# Mutating a minibinder against a Methylobacterium bacteriophage protein

The target is a bacteriophage protein from Methylobacterium, or possibly one domain of it.

Target sequence: MAEFEVDGQTYRSGRMNARTQFHVLRRMAPILGPLQSLAANQGGANALPVFADAIGGLSDEATDYILDHCLAVVERKQGEAWARIKPPNVGALMFQDIDLMAMLQIAAHVLRDNYSELFQRGLAGLSGGATAST

Starting binder sequence: ETYREEYDRLSPEQKVLVFALGPQGSPEFEDLAYELEDILFGGDEEASEEKVERFKRRFRRVWREVERFFDRLLQ

This is the structural model for those sequences.
């Protein structure tokens, strides 16, 4: 699991299962190009608000799906133990100090970590001379 | 054979790439989508390992730019 810090708290993210990664990707795809373009033009100190605007441009269903599934694989460190921040079938986060921007940062950690591997596997799927015609 | 039937025969891994490169506002993603379509649906008995490896290198470079955006967001 990858550990990271947001607003002075330590989190760790697990891996979404492959079916979840695919359905989250379907909802993320419309913003991947815009995010790449902003990175090429130097996103700088405004990266988090830009990410927030991109996510906010999606439908409510897509935004909720992405956030719910990203947050579902995240735990926060509490002393020497780890506690889930969004247990299954719970409508709210277990920690009230997680505001919107912290939530988006946590989700971004999950997305970056989960998709690097997925795309490497996708690229490997092109090996052996892709053939689509008869 | 229709475009839909060709798409349905793709492996799950290949579908991931098609979804990631879908209609987007980035010229680099549109260029990659065009190359991917050529690899997957062009007269591909001529598709070389060279063409596939070139696509992979370009995809990784573009994806690294997306990862740099996340790195700035997450620092």
């Amino acid at each position: 699991m990858a550990e990271f810090e947001v607003d002075g708290q330590t989190y760790r993210s697990g891996r979404m299962n492959a079916r979840t990664q695919f359905h989250v990707l379907r909802r993320m795809a419309p913003i991947l190009g815009p995010l790449q373009s902003l990175a090429a033009n130097q996103g700088g100190a405004n990266a988090l608000p830009v990410f927030a605007d991109a996510i906010g441009g999606l439908s409510d269903e897509a935004t909720d799906y992405i956030l719910d599934h990203c947050l579902a694989v995240v735990e926060r460190k509490q002393g020497e133990a780890w506690a889930r921040i969004k247990p299954p079938n719970v409508g709210a986060l277990m920690f009230q100090d997680i505001d919107l921007m912290a939530m988006l940062q946590i989700a971004a950690h999950v997305l970056r970590d989960n998709y690097s591997e997925l795309f490497q596997r996708g690229l490997a799927g092109l090996s052996g001379g892709a053939t689509a015609s008869t | 054979e229709t475009y839909r039937e060709e798409y349905d025969r793709l492996s799950p891994e290949q579908k991931v790439l098609v979804f990631a490169l879908g209609p987007q506002g980035s010229p680099e993603f549109e260029d990659l989508a065009y190359e991917l379509e050529d690899i997957l649906f062009g007269g591909d008995e001529e598709a070389s390992e060279e063409k596939v490896e070139r696509f992979k290198r370009r995809f990784r470079r573009v994806w690294r730019e997306v990862e740099r955006f996340f790195d700035r967001l997450l620092q």

All structures and changes in binding described here are computed predictions, and none has been measured.

## Design 1: F70M and L74N

In binder helix 4, F70 rests against target F51, A108 and R112, and L74 against target Q105, A108 and H109. What happens when they become methionine and asparagine?

Prediction: The design comes out behind the starting binder, which remains the parent for further mutations. No reliable bound structure emerges. Giving up an aromatic ring and making a hydrophobic position polar could each disturb the packing.

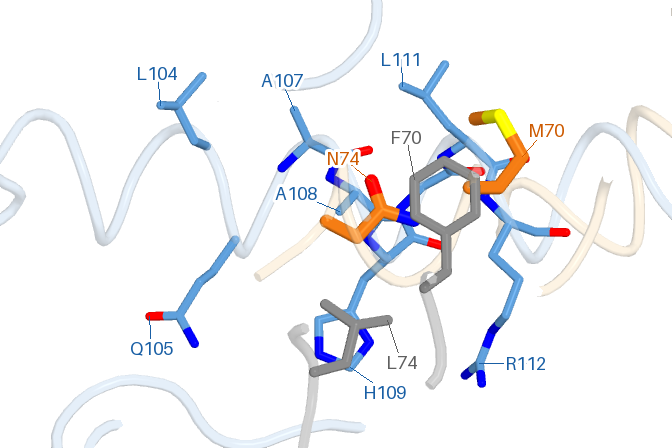
F70M and L74N overlaid on the parent's pose, with old side chains gray, new ones orange, and target residues including Q105, A108 and R112 blue. Dashes in these pictures mark polar contacts in a single prediction; the text counts only contacts that most of the models share.

## Design 2: A20E and L40T

A20 in binder helix 2 contacts target F119, while L40 in helix 3 only grazes target L126. How does the binder respond to more polar residues here?

Prediction: Binding is essentially unchanged, and the parent stays. E20 just reaches target A29, and T40 has no lasting target contact. Binder V16 and L17 lose some packing, perhaps offset as binder L21 meets target A29 and L32, and binder F70 meets target L111.

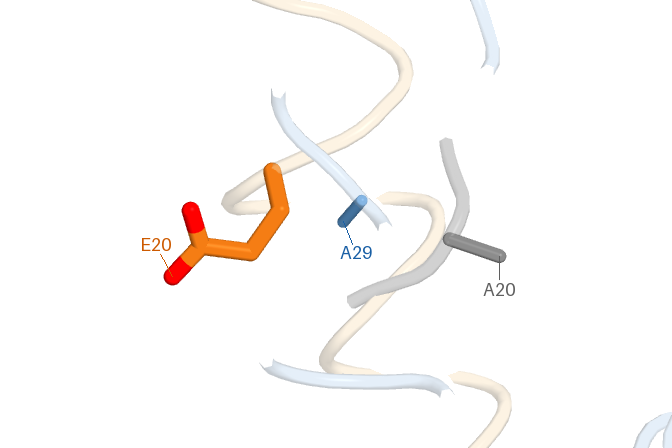
A20E beside target A29, with the parent overlaid on the new pose.

## Design 3: V66T

V66 in binder helix 4 lies against target Q36. Does it matter if threonine replaces one of its methyl groups with a hydroxyl?

Prediction: The effect is negative, and valine is retained. The bound arrangement is uncertain. Because the two side chains are so similar in shape, the likely cause is polarity: a partly buried hydroxyl is costly unless it finds a hydrogen-bond partner.

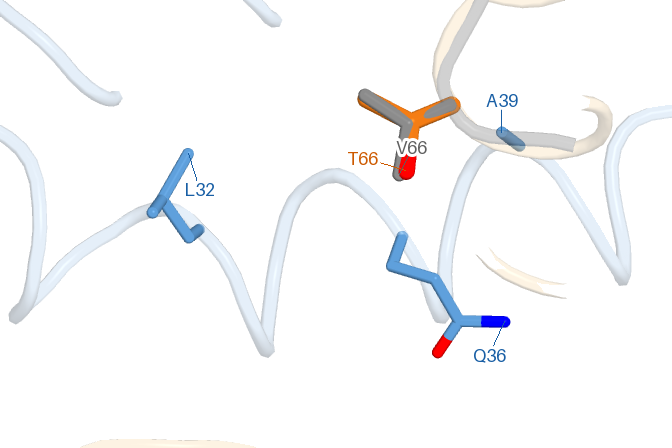
V66T near target L32, Q36 and A39.

## Design 4: F29K

The ring of F29, in binder helix 3, covers target L32, G33 and Q36. What follows from putting lysine there?

Prediction: This is a predicted loss, so F29 stays. The design cannot be placed on the target with confidence. Glycine leaves a shallow spot on a helix that a flat ring can cover, and a flexible, charged lysine is probably a poor substitute.

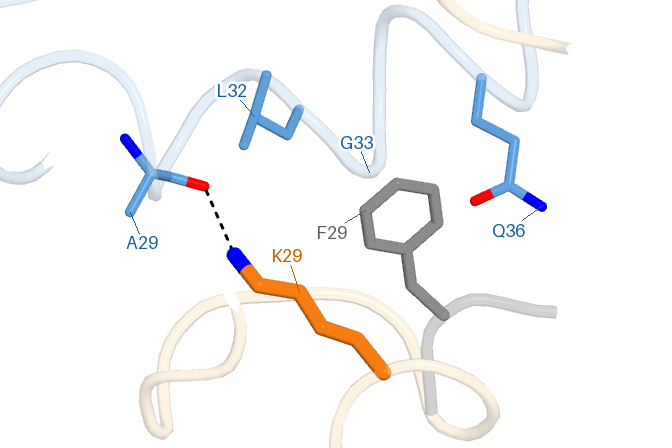
F29K with target A29, L32, G33 and Q36.

## Design 5: Q24L and L73A

Binder loop residue Q24 hydrogen-bonds to the backbone of target A29. L73 in binder helix 4 sits among target A47, L48, F51, Q105 and A108. How do leucine at 24 and alanine at 73 compare?

Prediction: The pair falls behind the parent and is dropped. Its contacts are uncertain. Leucine's side chain cannot make the hydrogen bond, and alanine would fill less of the largely hydrophobic pocket, so either mutation could be responsible.

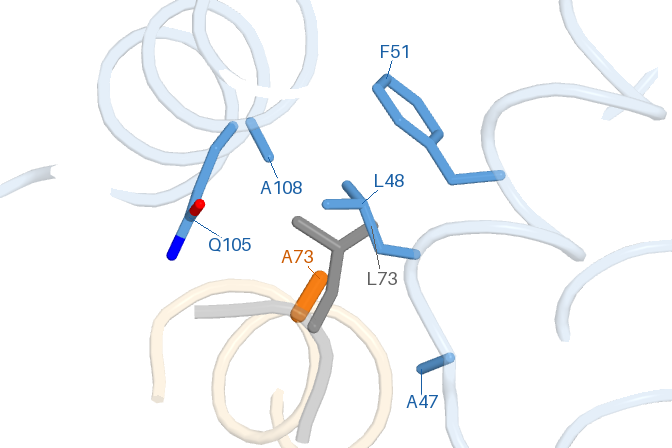
L73A among target A47, L48, F51, Q105 and A108.

## Design 6: E13D and E28Y

E13 in binder helix 2 leans on target R121 and G122, and E28 in helix 3 brushes target Q36. What do a shorter acid at 13 and an aromatic ring at 28 do?

Prediction: Together they have a negative predicted effect, and neither is kept. There is no dependable complex to inspect. Aspartate has less reach and favors helices less than glutamate, while tyrosine adds bulk, but their contributions cannot be separated.

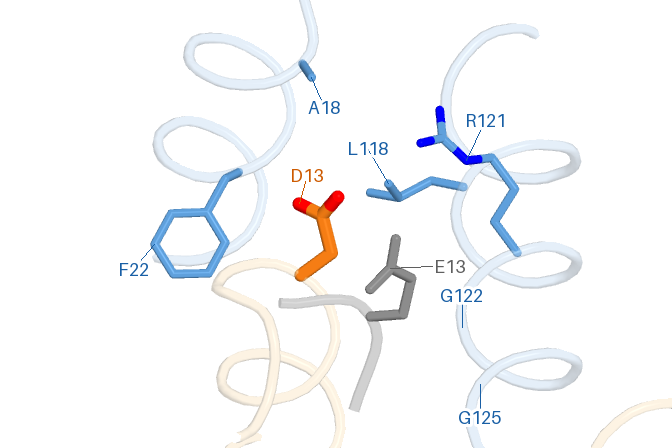
E13D overlaid on the parent's pose, near target L118, R121 and G122.

## Design 7: V16A and P23G

In binder helix 2, V16 touches target L25, L118 and F119, while P23 makes no consistent target contact. What comes of shrinking both?

Prediction: The design comes out ahead and becomes the parent. A16 retains only target L118, and G23 lightly touches target A29. Binder E13 gains packing on target L118 and a salt bridge to target R121, and binder L17 reaches target F119. Less bulk at 16, removal of the rigid proline, or both may let the helix settle more favorably.

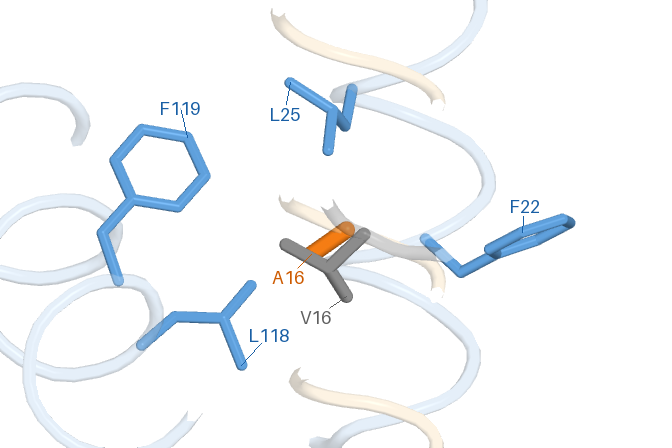
V16A facing target F22, L25, L118 and F119.

## Design 8: D71E and R72K

In binder helix 4, D71 forms a salt bridge with target R112, and R72 rests on target G44. What happens when both change shape but keep their charge?

Prediction: The design is about level with the parent and is not adopted. E71 preserves the salt bridge, while K72 stays against target G44 and hydrogen-bonds to the backbone of target G43. A backbone hydrogen bond between binder A47 and target G129 disappears. The replacements appear to do much the same jobs as the originals.

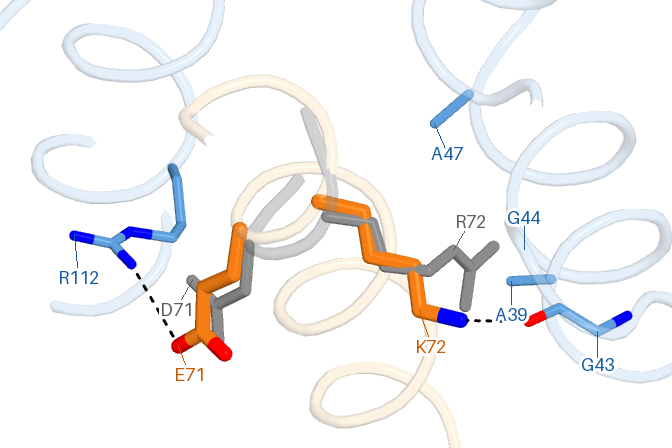
D71E and R72K with target G43, G44 and R112.

## Design 9: L17M and A47P

L17 in binder helix 2 nestles against target F119, G122 and L123. The binder's own A47, in a loop, shares a backbone hydrogen bond with target G129. How do methionine and proline fare?

Prediction: The net effect is neutral, and the parent is kept. M17 touches the same residues as leucine, and binder A20 picks up target L25. P47, which has no backbone NH to donate, loses hold of the target. Small changes may be cancelling out.

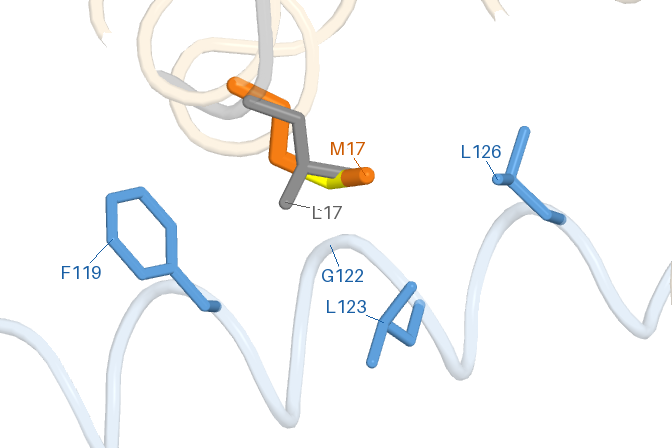
L17M beside target F119, G122, L123 and L126.

## Design 10: L73V and L74I

Near the end of binder helix 4, L73 occupies the pocket of target A47, L48, F51, Q105 and A108, with its backbone hydrogen-bonded to Q105. In this parent, L74 touches target H109. What is the effect of beta-branched residues at both positions?

Prediction: A predicted gain makes this the new parent. V73 keeps leucine's contacts. I74 adds packing on target A108 and a backbone hydrogen bond to target Q105, and binder F70 reaches target L111. The helix end seems to fit more closely, though the credit belongs to the pair.

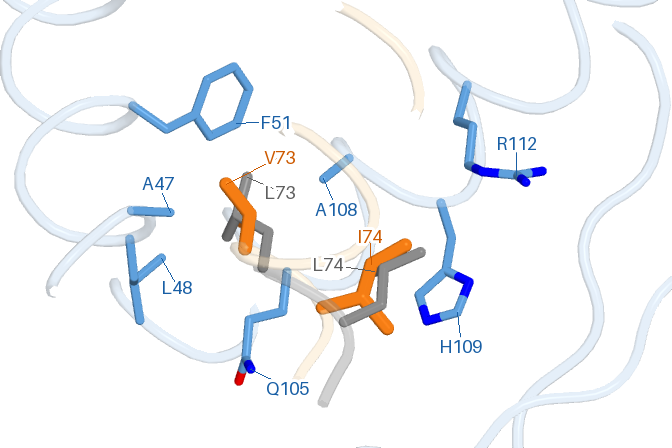
L73V and L74I against target F51, Q105, A108 and H109.

## Design 11: F19R and V73A

F19 in binder helix 2 contacts target F22, L25 and R26, while binder V73 spans the pocket from target A47 to A108. What do arginine at 19 and alanine at 73 bring?

Prediction: The design comes out far behind and is discarded. R19 keeps the same neighbors but puts a positive charge close to target R26. A73 holds only target A47 and L48, losing F51, Q105 and A108. Charge repulsion and an underfilled pocket are both plausible causes.

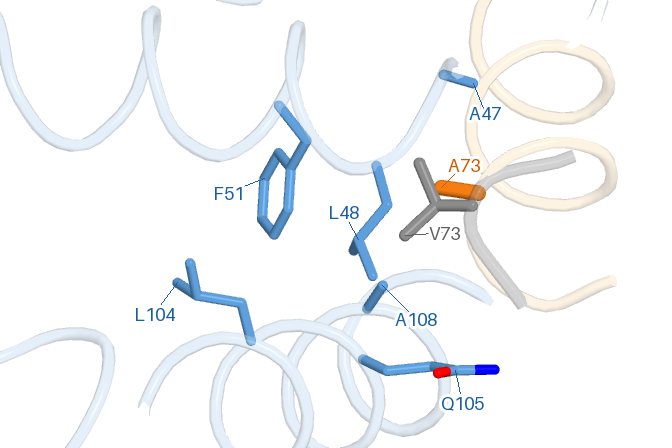
V73A with target A47, L48, F51, Q105 and A108.

## Design 12: L17M

Binder L17 still lies against target F119, G122 and L123. What does methionine do without the accompanying loop mutation?

Prediction: On this parent its effect is negative, so leucine stays. M17 has the same partners, while target Q36 trades its hydrogen bond with binder S26 for one with binder E28. These contacts do not clearly explain the loss. The contrast with design 9 could reflect either A47P or the different parent.

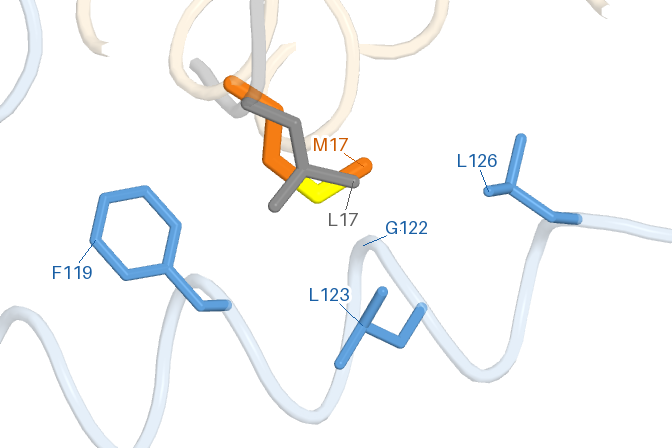
L17M with target F119, G122, L123 and L126.

## Design 13: E67L and V73F

In binder helix 4, E67 hydrogen-bonds to target S116, and V73 sits in the pocket beside target F51. How does the interface take leucine at 67 and a ring at 73?

Prediction: The predicted loss is large, and both mutations are dropped. L67 touches target R112 but forfeits the hydrogen bond. F73 extends to target M101 and L104, yet binder W63, F70 and D71 lose packing on target L32, L111 and R112, respectively. The ring may lever the helix out of place, and the missing hydrogen bond may also matter.

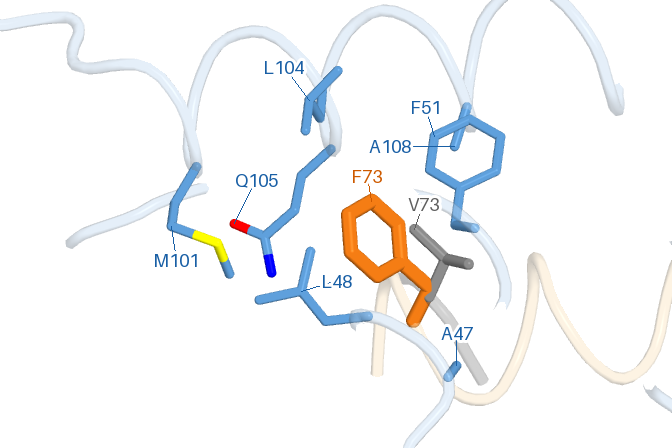
V73F among target F51, M101, L104, Q105 and A108.

## Design 14: V52F

V52, earlier in binder helix 4, meets target L126. What happens when it grows into phenylalanine?

Prediction: This design lands far behind the parent, which keeps its valine. No trustworthy bound pose is found. Both residues are hydrophobic, so size and shape are the likelier problem: the ring may crowd the target or the binder's own helices.

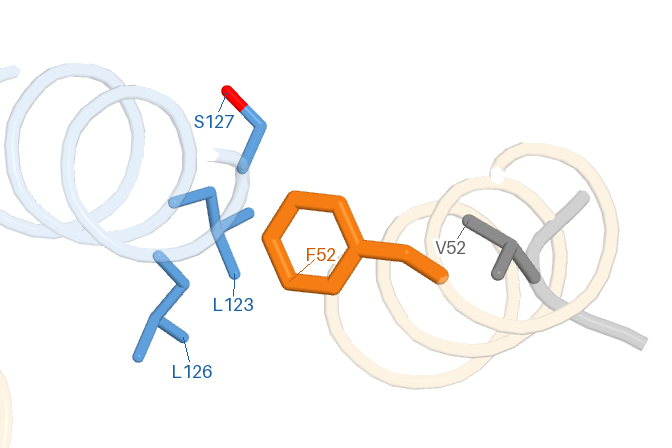
V52F near target L123, L126 and S127.

## Design 15: F19V

Binder F19 presents its ring to target F22, L25 and R26. How does a smaller hydrophobic side chain compare?

Prediction: The effect is positive, and F19V joins the parent. V19 contacts the same target residues, so the contacts alone do not explain the gain. A compact, uncharged group may sit more comfortably here than a ring, without the repulsion that arginine would bring.

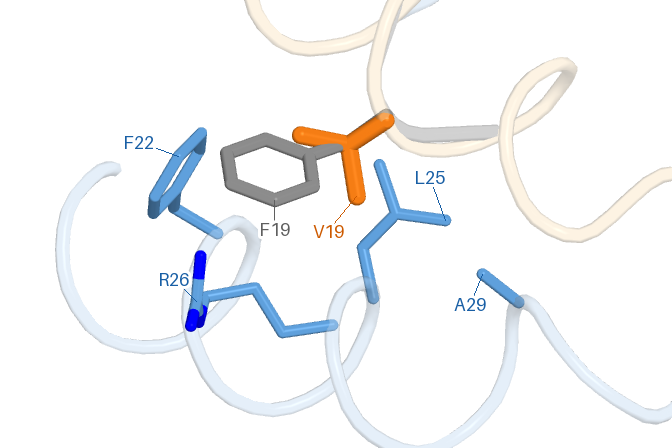
F19V facing target F22, L25, R26 and A29.

## Design 16: F69L

F69 in binder helix 4 is surrounded by target L35, A39, A47, V50 and F51. What results from exchanging this ring for leucine?

Prediction: The result is a predicted loss, and F69 is retained. L69 no longer reaches target F51. Binder E28 and W63 also lose packing, and binder I74 loses its backbone hydrogen bond to target Q105. This pocket probably needs the ring's reach and its contact with another aromatic.

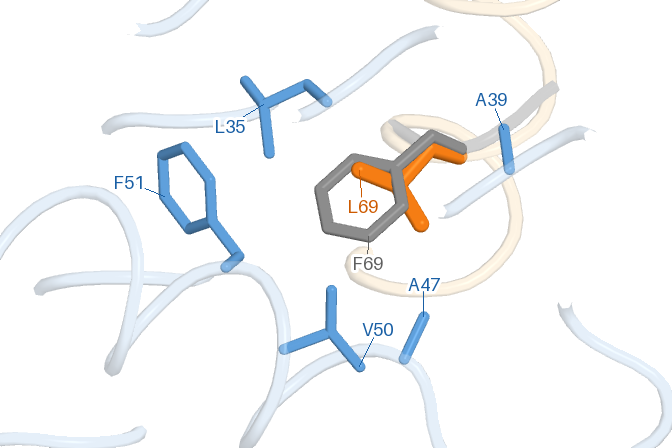
F69L among target L35, A39, A47, V50 and F51.

## Design 17: R72E

R72 in binder helix 4 lies against G44 in a target loop. What does reversing its charge do?

Prediction: There is no appreciable change, and the parent keeps arginine. E72 leaves target G44 and only skims target A47. Together with the lysine in design 8, this suggests that charge at this position contributes little.

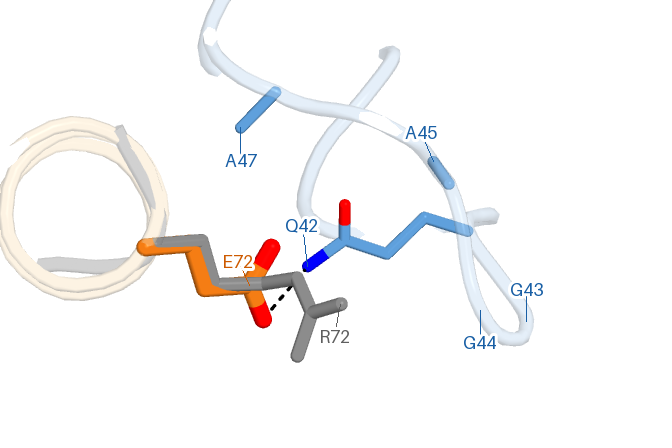
R72E beside target G43, G44, A45 and A47.

## Design 18: L17N

Binder L17 covers the nonpolar patch formed by target F119, G122 and L123. What happens with asparagine, which is roughly similar in shape but polar?

Prediction: The effect is strongly negative, and leucine remains. The complex is too uncertain to assign new contacts. An amide would probably shed water here without gaining hydrogen bonds in return. Since methionine offers no gain either, both leucine's hydrophobicity and its shape seem to count.

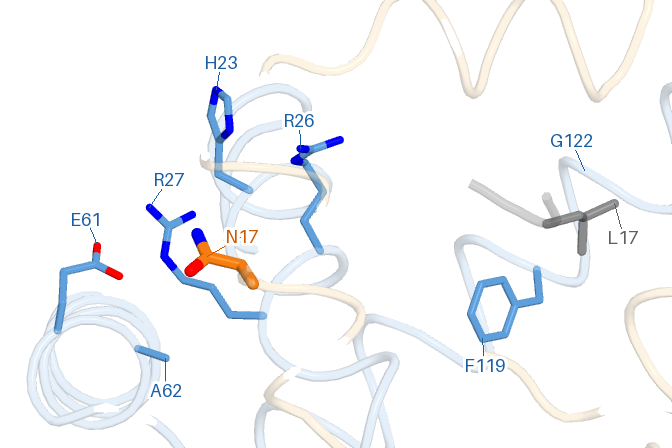
L17N overlaid on the parent's pose, with target residues including R26, F119 and G122.

## The design with V16A, F19V, P23G, L73V and L74I

Design 15 is the best overall. It comes out far ahead of the starting binder in the prediction, with a confidently modelled interface.

Final sequence: ETYREEYDRLSPEQKALVVALGGQGSPEFEDLAYELEDILFGGDEEASEEKVERFKRRFRRVWREVERFFDRVIQ

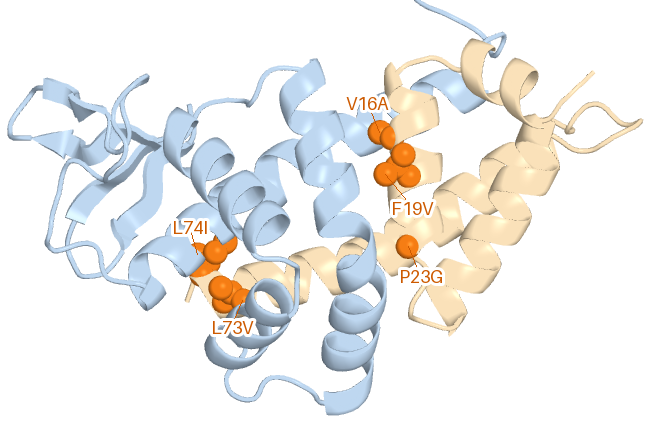
The whole final complex, with the target pale blue, the binder pale orange, and side chains that differ from the start as orange spheres.

## What this target wants from a binder

The predictions favor a largely hydrophobic face built from binder helices 2 and 4, with each side chain sized to its site. On helix 2, they favor leucine at 17 against target F119, G122 and L123, and compact valine at 19 beside target F22, L25 and R26. Alanine at 16 and glycine at 23 are favored as a pair.

On helix 4, they favor valine at 52 and 66, phenylalanine at 69 reaching target F51, and V73 with I74 around target Q105 and A108. F29 in helix 3 is preferred over lysine. Binder F55, F59, W63 and F70 supply further modelled aromatic packing, though none is tested alone.

Polar contacts accompany this packing: binder E13 and D71 pair with target R121 and R112, and binder S26 and E67 hydrogen-bond to target Q36 and S116. Binder position 72 tolerates either charge.

The predictions argue against the polar replacements tried at binder positions 17, 29 and 66, a bulky ring at 52, and trimming 69 to leucine. Less certainly, because the evidence comes from paired mutations, they also disfavor a positive charge at 19, leucine at 67, and either alanine or phenylalanine at 73.